# A minibinder for an anti-sigma B factor antagonist

## The starting design

The starting design is a helical minibinder of 68 residues, directed at the anti-sigma B factor antagonist of Actinacidiphila alni.

Target sequence: MLEADADGEQVRLEPQSDSRAVVVLASGDLDYETASVLDAALARAAEVADAVVVDLSAVDFADSTILHILTRARTRAETGSRALFLAGPLNDTLERLFEVTGLGDAFRFSPDRESALAAVPRKWQ

Starting binder sequence: SEEEERFRKKARKVKSREEAVELLLEILEAFDDPKDLYEFLKSLLEDPEASPGMGIVVYHFLKYFRPQ

Computed backbone of the complex, before any changes:
């Protein structure tokens, strides 16, 4: 069950006032039913920002569909010469998912969104 | 498809966990539809000629997959 009895917002784009980054906040259960929403948000973020930070700290559950979606986001970032960061803290389920699949090494993790945003390169050169 | 057959050939030649994970990333990039991805990976797990290392990596990915 993703939310009580209504569709809730599980993915939000949060622009950052002092950086050319966008935070994509994911929350709740991320699975097959929510995959297209997350994929669309990540694609949109990549269109409007030089860096995308995917904040996973509010995710309660994720299955391997999130790995599929994040891999596609990684490809977009590489193609566009843009930065992609995954921000924690990750719950145990997410940490286990990245560990057992071996896919964690494909991504750049930060302990929180503030750390990821601090790592975003300067834009005025 | 030709791309699926290419992946099957690569899966049979995987020699390390690192190579298996790299191939899994290629496969994830190639599929838009999660249901198609699931069915293909399941077929790789069922291939008796696929390397054991590839089978383990695919198994763990599928273990956490909930299609519907």
């Amino acid at each position: 069950m993703l939310e009580a009895d209504a569709d809730g917002e599980q993915v939000r784009l949060e622009p950052q006032s002092d950086s050319r980054a966008v935070v994509v906040l994911a929350s709740g259960d991320l699975d097959y039913e929510t995959a297209s929403v997350l994929d669309a948000a990540l694609a949109r973020a990549a269109e409007v920002a030089d860096a995308v930070v995917v904040d996973l700290s509010a995710v309660d559950f994720a299955d391997s569909t999130i790995l599929h979606i994040l891999t596609r986001a990684r490809t977009r970032a590489e193609t566009g010469s843009r930065a992609l960061f995954l921000a924690g803290p990750l719950n145990d389920t997410l940490e286990r998912l990245f560990e057992v699949t071996g896919l964690g090494d494909a991504f750049r993790f930060s302990p929180d969104r503030e750390s990821a945003l601090a790592a975003v390169p300067r834009k005025w050169q | 498809s030709e791309e699926e057959e290419r992946f099957r050939k690569k899966a049979r030649k995987v020699k390390s966990r690192e190579e298996a994970v790299e191939l899994l990333l290629e496969i994830l990039e190639a599929f838009d539809d999660p249901k198609d991805l699931y069915e293909f990976l399941k077929s790789l797990l069922e291939d008796p000629e696929a390397s054991p290392g590839m089978g383990i990596v695919v198994y763990h990915f599928l273990k956490y997959f909930r299609p519907q």

All structures and binding effects described here come from computation, and none has been measured.

The binder's helix 2 lies across the target's His68, Thr71, Gly102 and Leu103. Helix 3 touches the target's Tyr32 and His68, while helix 4 and the tail after it run past the target's Val100, Leu97, Ser64 and Asp63. Each mutant is made from the template, meaning the best design so far, and is compared with it.

## The loop after helix 2 and the Val100 patch

Changing the binder's Phe31 to Ile is predicted to make binding worse than the template's. This loop residue keeps its backbone hydrogen bond to the target's His68, but the binder's Lys35 leaves the target's Tyr32, and its Arg66 leaves the target's Phe61 and Asp63. The aromatic ring may help position the binder's other parts.

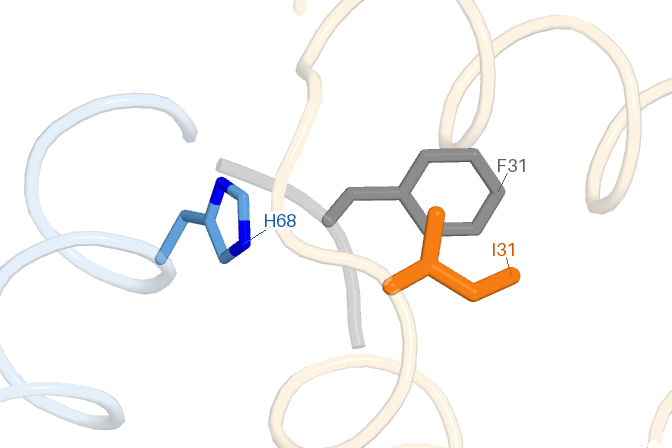
The binder's Phe31 to Ile beside the target's His68, with the old side chain gray, the new one orange and target residues blue. Throughout, dashed lines are the polar contacts of just the one model drawn; a bond that most other predictions lack is treated as absent in the text.

With His60 to Leu in helix 4, predicted recognition of the target deteriorates sharply. The histidine rests against the target's Val100, whereas the mutant cannot be placed reliably. Leucine might seem a natural partner for valine, but this position may favor a side chain with a polar group.

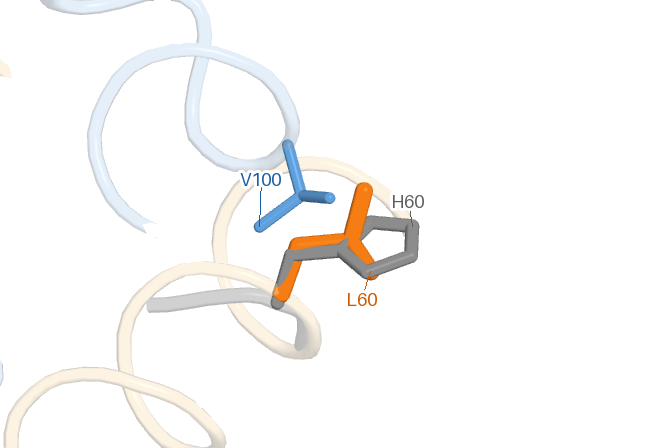
His60 to Leu near the target's Val100, with the mutant laid onto the template's pose.

With Asp32 to Ala and Tyr59 to Gly, the target is expected to be held more tightly, and both changes enter the template. The binder's residue 32 gives up a salt bridge to the target's Arg72, and residue 59 has no stable target contact in either form. The binder's His60 gains a hydrogen bond to the backbone of the target's Val100, which may contribute. Neither change can be credited alone.

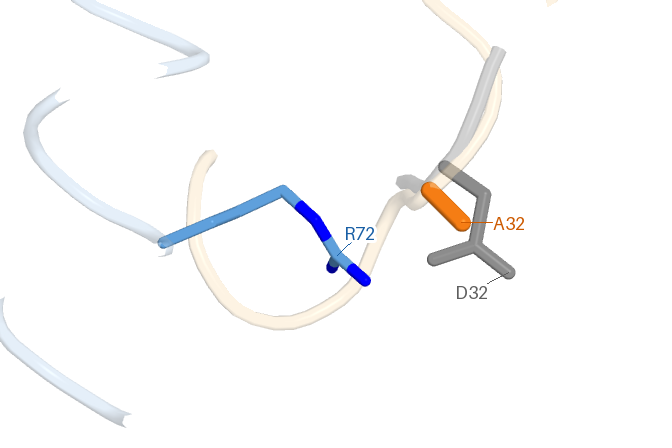
The binder's Asp32 to Ala beside the target's Arg72.

## Helices 2 and 4 along the target's His68 helix

In the mutant combining Arg17 to Gln, Leu28 to Ile, Glu29 to Asp and His60 to Phe, modelled recognition is far poorer. The binder's Gln17 loses even a glancing contact, and its Ile28 loses the backbone hydrogen bond to the target's His68. Its shorter Asp29 keeps the target's Thr75 but loses the bonds to Arg72 and Arg74. Its Phe60 touches the target's Val100 without a hydrogen bond. Any of these could matter.

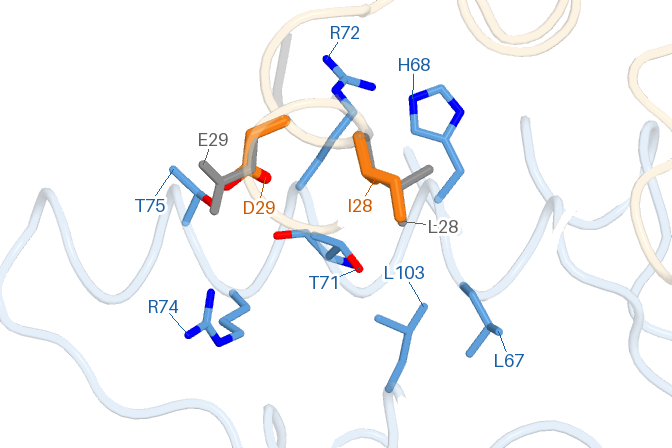
The binder's Leu28 to Ile and Glu29 to Asp among the target's His68, Thr71, Arg72, Arg74 and Thr75.

The computed effect of Ala32 to Ser with Phe61 to Val is about neutral, and the template stays. Serine, like alanine, only grazes the target's His68 and Arg72. Valine, in helix 4, keeps the backbone hydrogen bond to the target's Ser64 and trades the ring's contacts with Ser64, Leu67 and Leu103 for one with Thr101. A smaller hydrophobic residue therefore seems tolerable here.

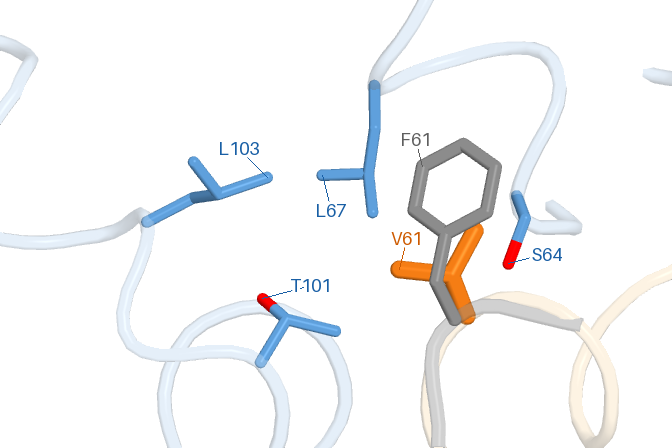
The binder's Phe61 to Val near the target's Ser64, Leu67, Thr101 and Leu103.

The Leu28 to Pro mutant shows greatly reduced predicted binding. The leucine nestles against the target's His68 and Thr71 and hydrogen-bonds to His68 through its backbone, while the mutant has no dependable bound arrangement. Proline lacks an amide hydrogen and probably distorts helix 2, besides removing the leucine's surface.

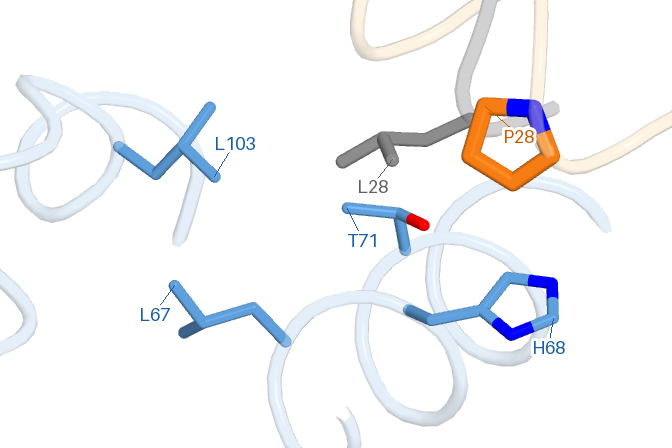
Leu28 to Pro beside the target's Leu67, His68, Thr71 and Leu103.

Binding after Leu24 to Phe is modelled as worse than the template's. Both side chains reach from helix 2 to the target's Leu103, but the binder's Phe61 now loses its own contact there. The larger ring may crowd a shared patch, a cost apparently not repaid by a new backbone hydrogen bond from the binder's Phe65 to the target's Ser64.

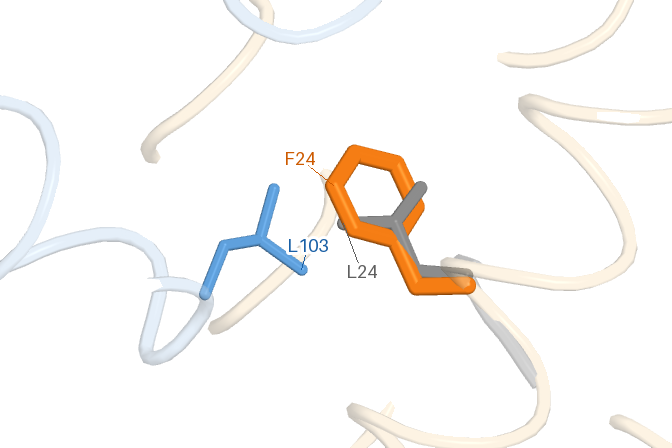
Leu24 to Phe against the target's Leu103.

## The end of helix 4 and the Leu103 patch

Changing Tyr64 to Asn is predicted to improve recognition, and this mutant becomes the template. Asparagine keeps the backbone-to-backbone hydrogen bond with the target's Ser64 and the contact with Leu97, while letting go of Val100. The binder's His60 loses its hydrogen bond to that valine, but its Arg66 gains contact with the target's Asp31. A smaller residue may let the tail settle better against the target.

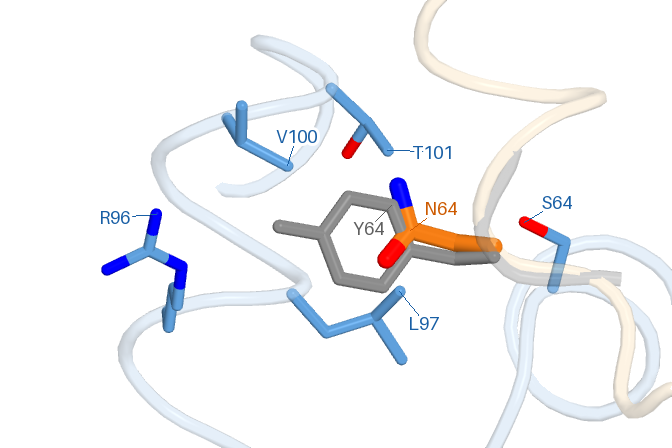
The binder's Tyr64 to Asn near the target's Ser64, Leu97 and Val100.

With Leu25 to Met and Phe31 to Val, the target is expected to be held more weakly. The flexible methionine adds the target's Thr71 and Arg74 to the leucine's partners, Leu103 and Ala106, and valine keeps the backbone bond to the target's His68. However, the binder's Leu24 leaves the target's Leu103, and its Arg66 loses a salt bridge to the target's Asp29. As with isoleucine, a branched residue at binder position 31 may be the cost.

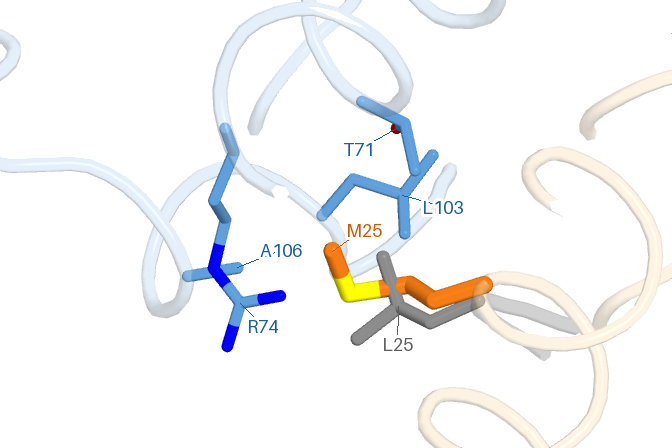
Leu25 to Met among the target's Thr71, Arg74, Leu103 and Ala106.

In the mutant with Leu25 to Met, Phe31 to Met, Arg66 to Glu and Gln68 to Glu, computed recognition is much poorer. The binder's Met25 adds the target's Thr71, its Met31 keeps the backbone bond to the target's His68, and its Glu68 merely brushes the target's Tyr32. The clearest loss is at binder position 66, where arginine forms salt bridges with the target's Asp29 and Asp31 and lies against Phe61 and Asp63. Glutamate hardly reaches this acidic patch and is probably repelled.

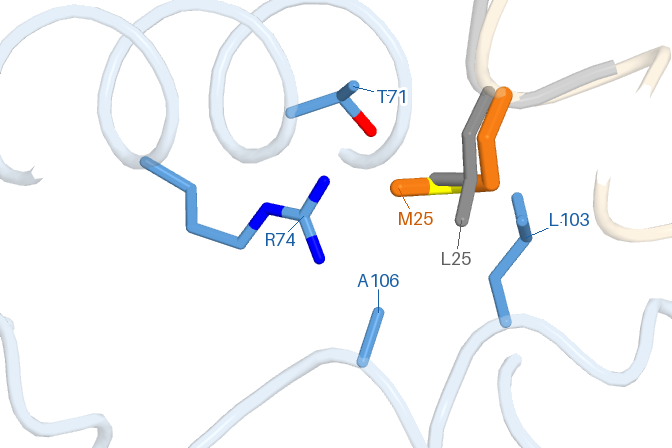
Leu25 to Met with the target's Thr71, Arg74, Leu103 and Ala106.

Together, Ala32 to Pro, Asp36 to Glu, Leu45 to Asp and Asn64 to Tyr greatly reduce predicted target engagement. The restored tyrosine regains the target's Val100 and hydrogen-bonds to Arg96, while the other changed residues make little or no target contact. The interface does not explain so large a drop. Replacing the binder's Leu45 with a charge may destabilize its fold around helix 3.

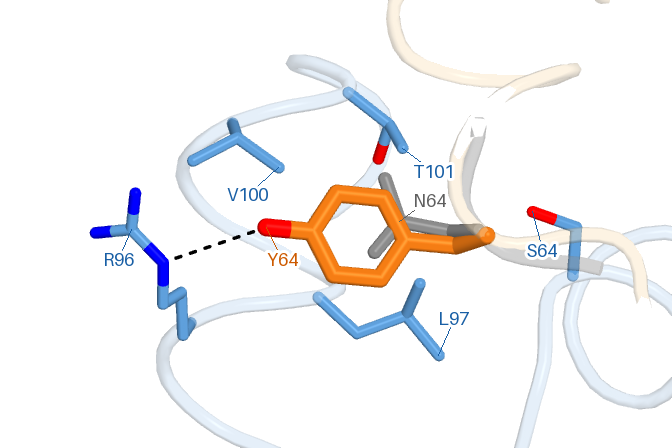
The binder's Asn64 to Tyr near the target's Ser64, Arg96, Leu97 and Val100.

The mutant with Leu25 to Ile, Lys35 to His, His60 to Asn and Lys63 to Ala shows improved predicted binding, and all four changes are carried forward. The binder's Ile25 keeps the target's Leu103 but drops Ala106, its His35 leaves the target's Tyr32, and its residue 63 remains out of contact. Its Asn60 both touches the target's Val100 and hydrogen-bonds to that residue's backbone, a job well suited to an amide. The binder's Arg17 also bonds to the backbone of the target's Glu99, and its Leu28 reaches the target's Leu103. The gain belongs to the set as a whole.

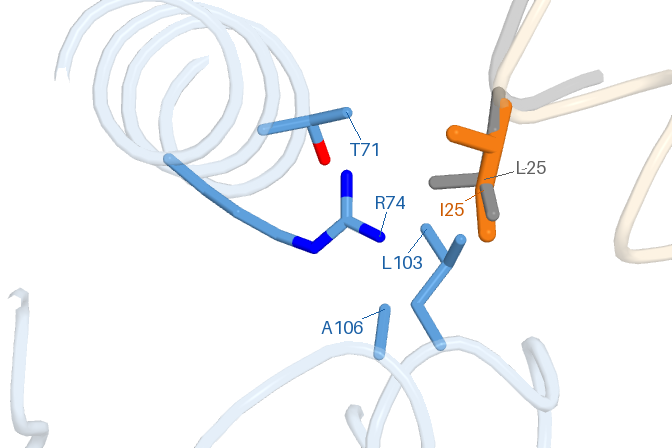
Leu25 to Ile among the target's Thr71, Arg74, Leu103 and Ala106.

## The middle and rim of the interface

Binding after Val21 to Asn and Arg66 to Phe is predicted to be far worse, with no trustworthy placement on the target. The valine in helix 2 covers the target's Gly102, and the arginine pairs with the target's Asp29 and Asp31. Making a hydrophobic contact polar and removing a complementary charge could each do harm.

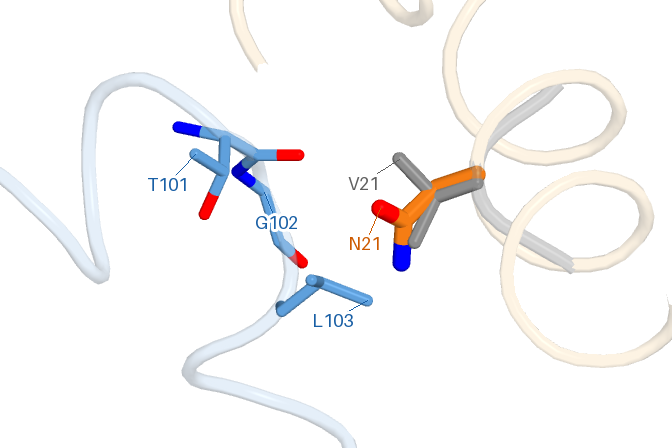
Val21 to Asn near the target's Thr101, Gly102 and Leu103, with the mutant laid onto the template's pose.

With Leu28 to Ser and Phe31 to Trp, modelled recognition deteriorates greatly. Tryptophan preserves the backbone bonds to the target's His68 and Arg72. Serine adds a hydrogen bond to the target's Thr71, but loses the leucine's side-chain contacts with His68 and Leu103 and its backbone bond to Arg72. A small polar residue probably leaves this site underfilled, though the bulkier ring may also contribute.

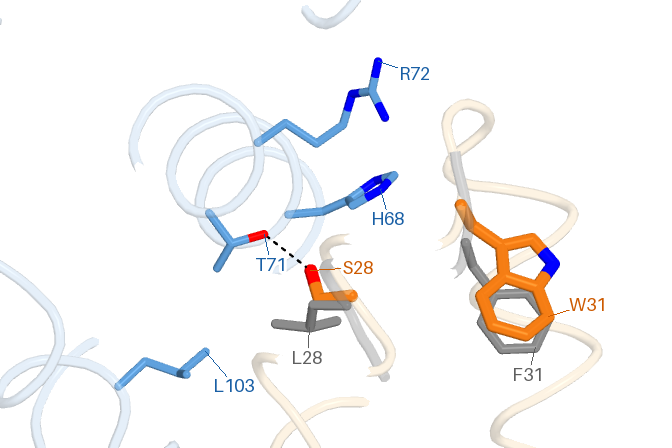
The binder's Leu28 to Ser and Phe31 to Trp beside the target's His68, Thr71, Arg72 and Leu103.

With Pro34 to Ser and Val57 to Asn, the target is expected to be held more weakly. Both turn a glancing contact into a hydrogen bond, the serine to the target's His68 and the asparagine to the backbone of its Thr101. These bonds may not repay the cost of shedding water, or the original residues may better support helices 3 and 4.

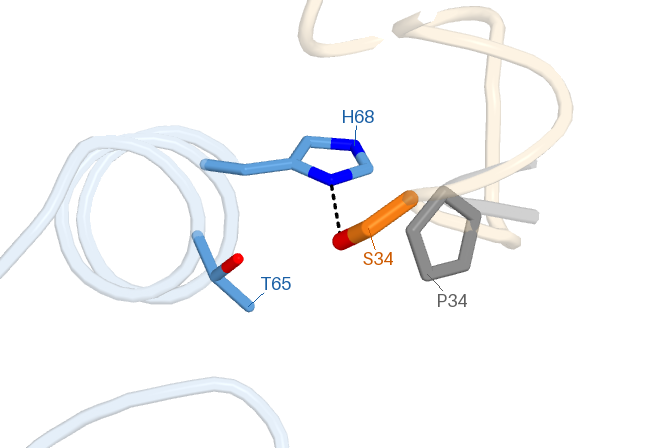
Pro34 to Ser near the target's Thr65 and His68.

In the Glu29 to Leu mutant, predicted recognition roughly equals the template's, and the change is not kept. The glutamate's salt bridge to the target's Arg74 and hydrogen bond to Thr75 give way to nonpolar contact with Thr71, Arg72 and Thr75. The backbone bond to the target's Arg72 survives. The new packing seems to offset the lost polar bonds.

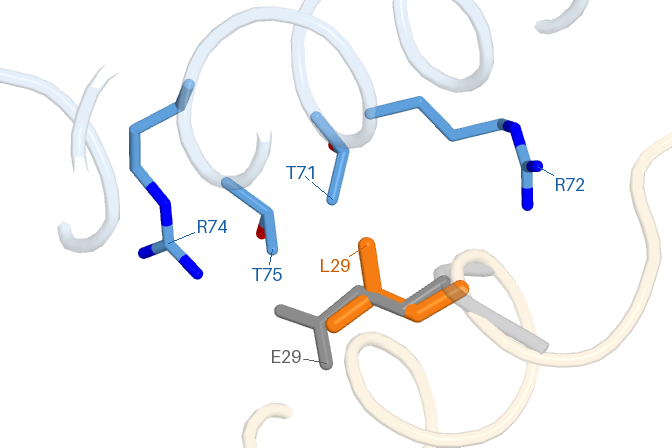
The binder's Glu29 to Leu among the target's Thr71, Arg72, Arg74 and Thr75.

Combining Ile25 to Val, Leu28 to Phe, Ala30 to Leu and Asn64 to Trp strongly reduces computed target engagement. The binder's Val25 trades the target's Leu103 for Thr71, its Phe28 keeps the leucine's partners, and its residue 30 still only skims the target's Arg72. Tryptophan spreads onto the target's Thr93 and Arg96, while the binder's neighboring Phe65 loses the target's Ser64 and Thr65. The added bulk may displace the tail.

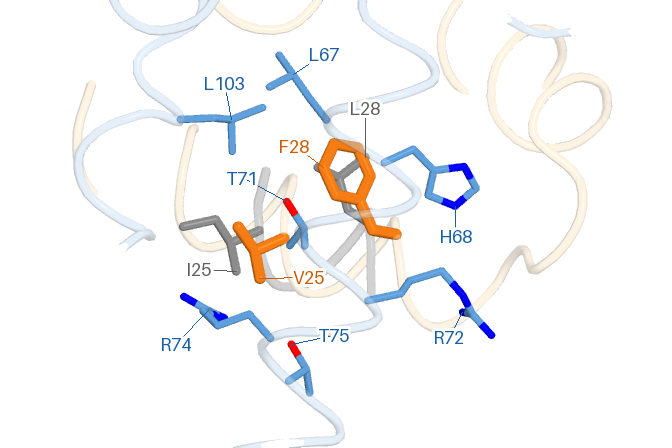
Leu28 to Phe and Ile25 to Val near the target's His68, Thr71, Arg74 and Leu103.

The mutant with Ile25 to Asp and Phe31 to Glu shows much weaker predicted binding and cannot be positioned with confidence. In the template, the isoleucine touches the target's Leu103, and the phenylalanine's backbone bonds to the target's His68 and Arg72. A carboxylate suits a leucine partner poorly, and losing the ring may unsettle the binder's loop.

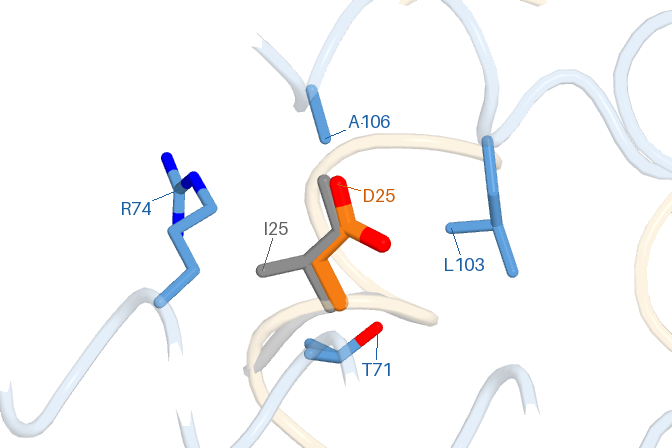
Ile25 to Asp near the target's Thr71, Arg74, Leu103 and Ala106, with the mutant laid onto the template's pose.

Binding after Val21 to Phe, Leu28 to Ile, Phe61 to Trp and Arg66 to Glu is modelled as far worse than the template's. The binder's Phe21 still covers the target's Gly102, and its Trp61 adds the target's His68. Its Ile28 loses the backbone bond to the target's Arg72, and its Leu24 leaves the target's Leu103. Its Glu66 gives up the salt bridges and sits close to the target's like-charged Asp63. Repulsion and crowding are both plausible causes.

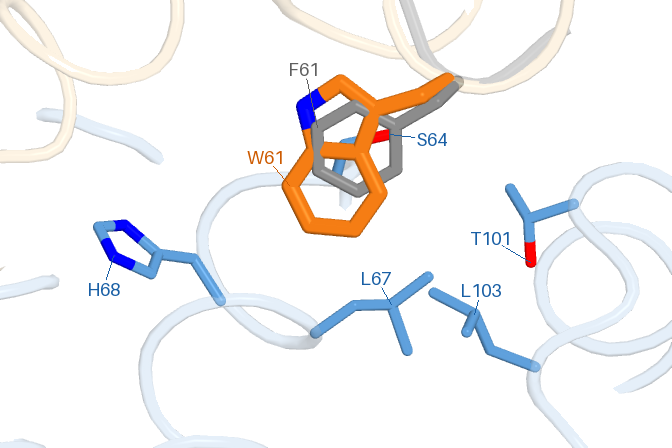
The binder's Phe61 to Trp among the target's Ser64, Leu67, His68 and Leu103.

## The final design

The best design overall carries Leu25 to Ile, Asp32 to Ala, Lys35 to His, Tyr59 to Gly, His60 to Asn, Lys63 to Ala and Tyr64 to Asn. It is predicted to bind far better than the starting design, and its interface is modelled with confidence.

Final binder sequence: SEEEERFRKKARKVKSREEAVELLIEILEAFADPHDLYEFLKSLLEDPEASPGMGIVVGNFLANFRPQ

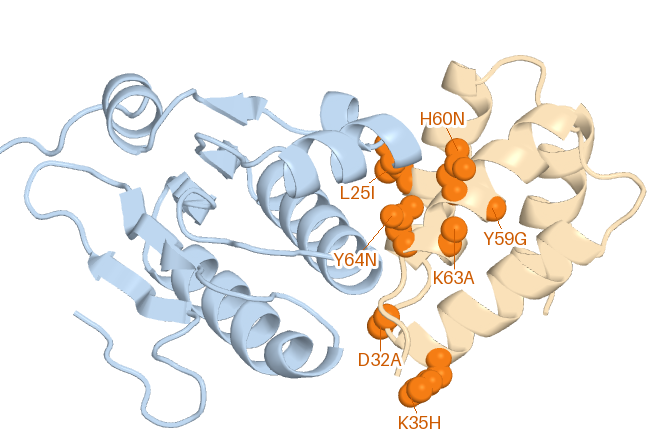
The whole final complex, with the target pale blue, the binder pale orange and side chains that differ from the start as orange spheres.

## What the target wants from a binder

The predictions favor medium-sized aliphatic residues along helix 2. The binder's Val21, Leu24, Ile25 and Leu28 together cover the target's Gly102, Leu103, His68 and Thr71. Every mutant replacing the binder's Leu28 or Phe31 fares worse, usually in company with other changes, and the ring at 31 seems to matter indirectly.

On helix 4, the predictions favor compact polar residues at binder positions 60 and 64, with asparagine reaching the backbone of the target's Val100 from the first and lying against its Leu97 from the second. In the tail, they favor arginine at binder position 66, facing the target's Asp29, Asp31 and Asp63. There is some freedom at binder position 29, which accepts glutamate or leucine, and at 61, which accepts phenylalanine or valine.

The predictions argue against proline at binder position 28, a larger ring at 24 and purely hydrophobic residues at 60. Less directly, they also disfavor polar or charged residues in the hydrophobic strip and an acidic residue at 66. Extra contacts alone do not reliably improve predicted binding.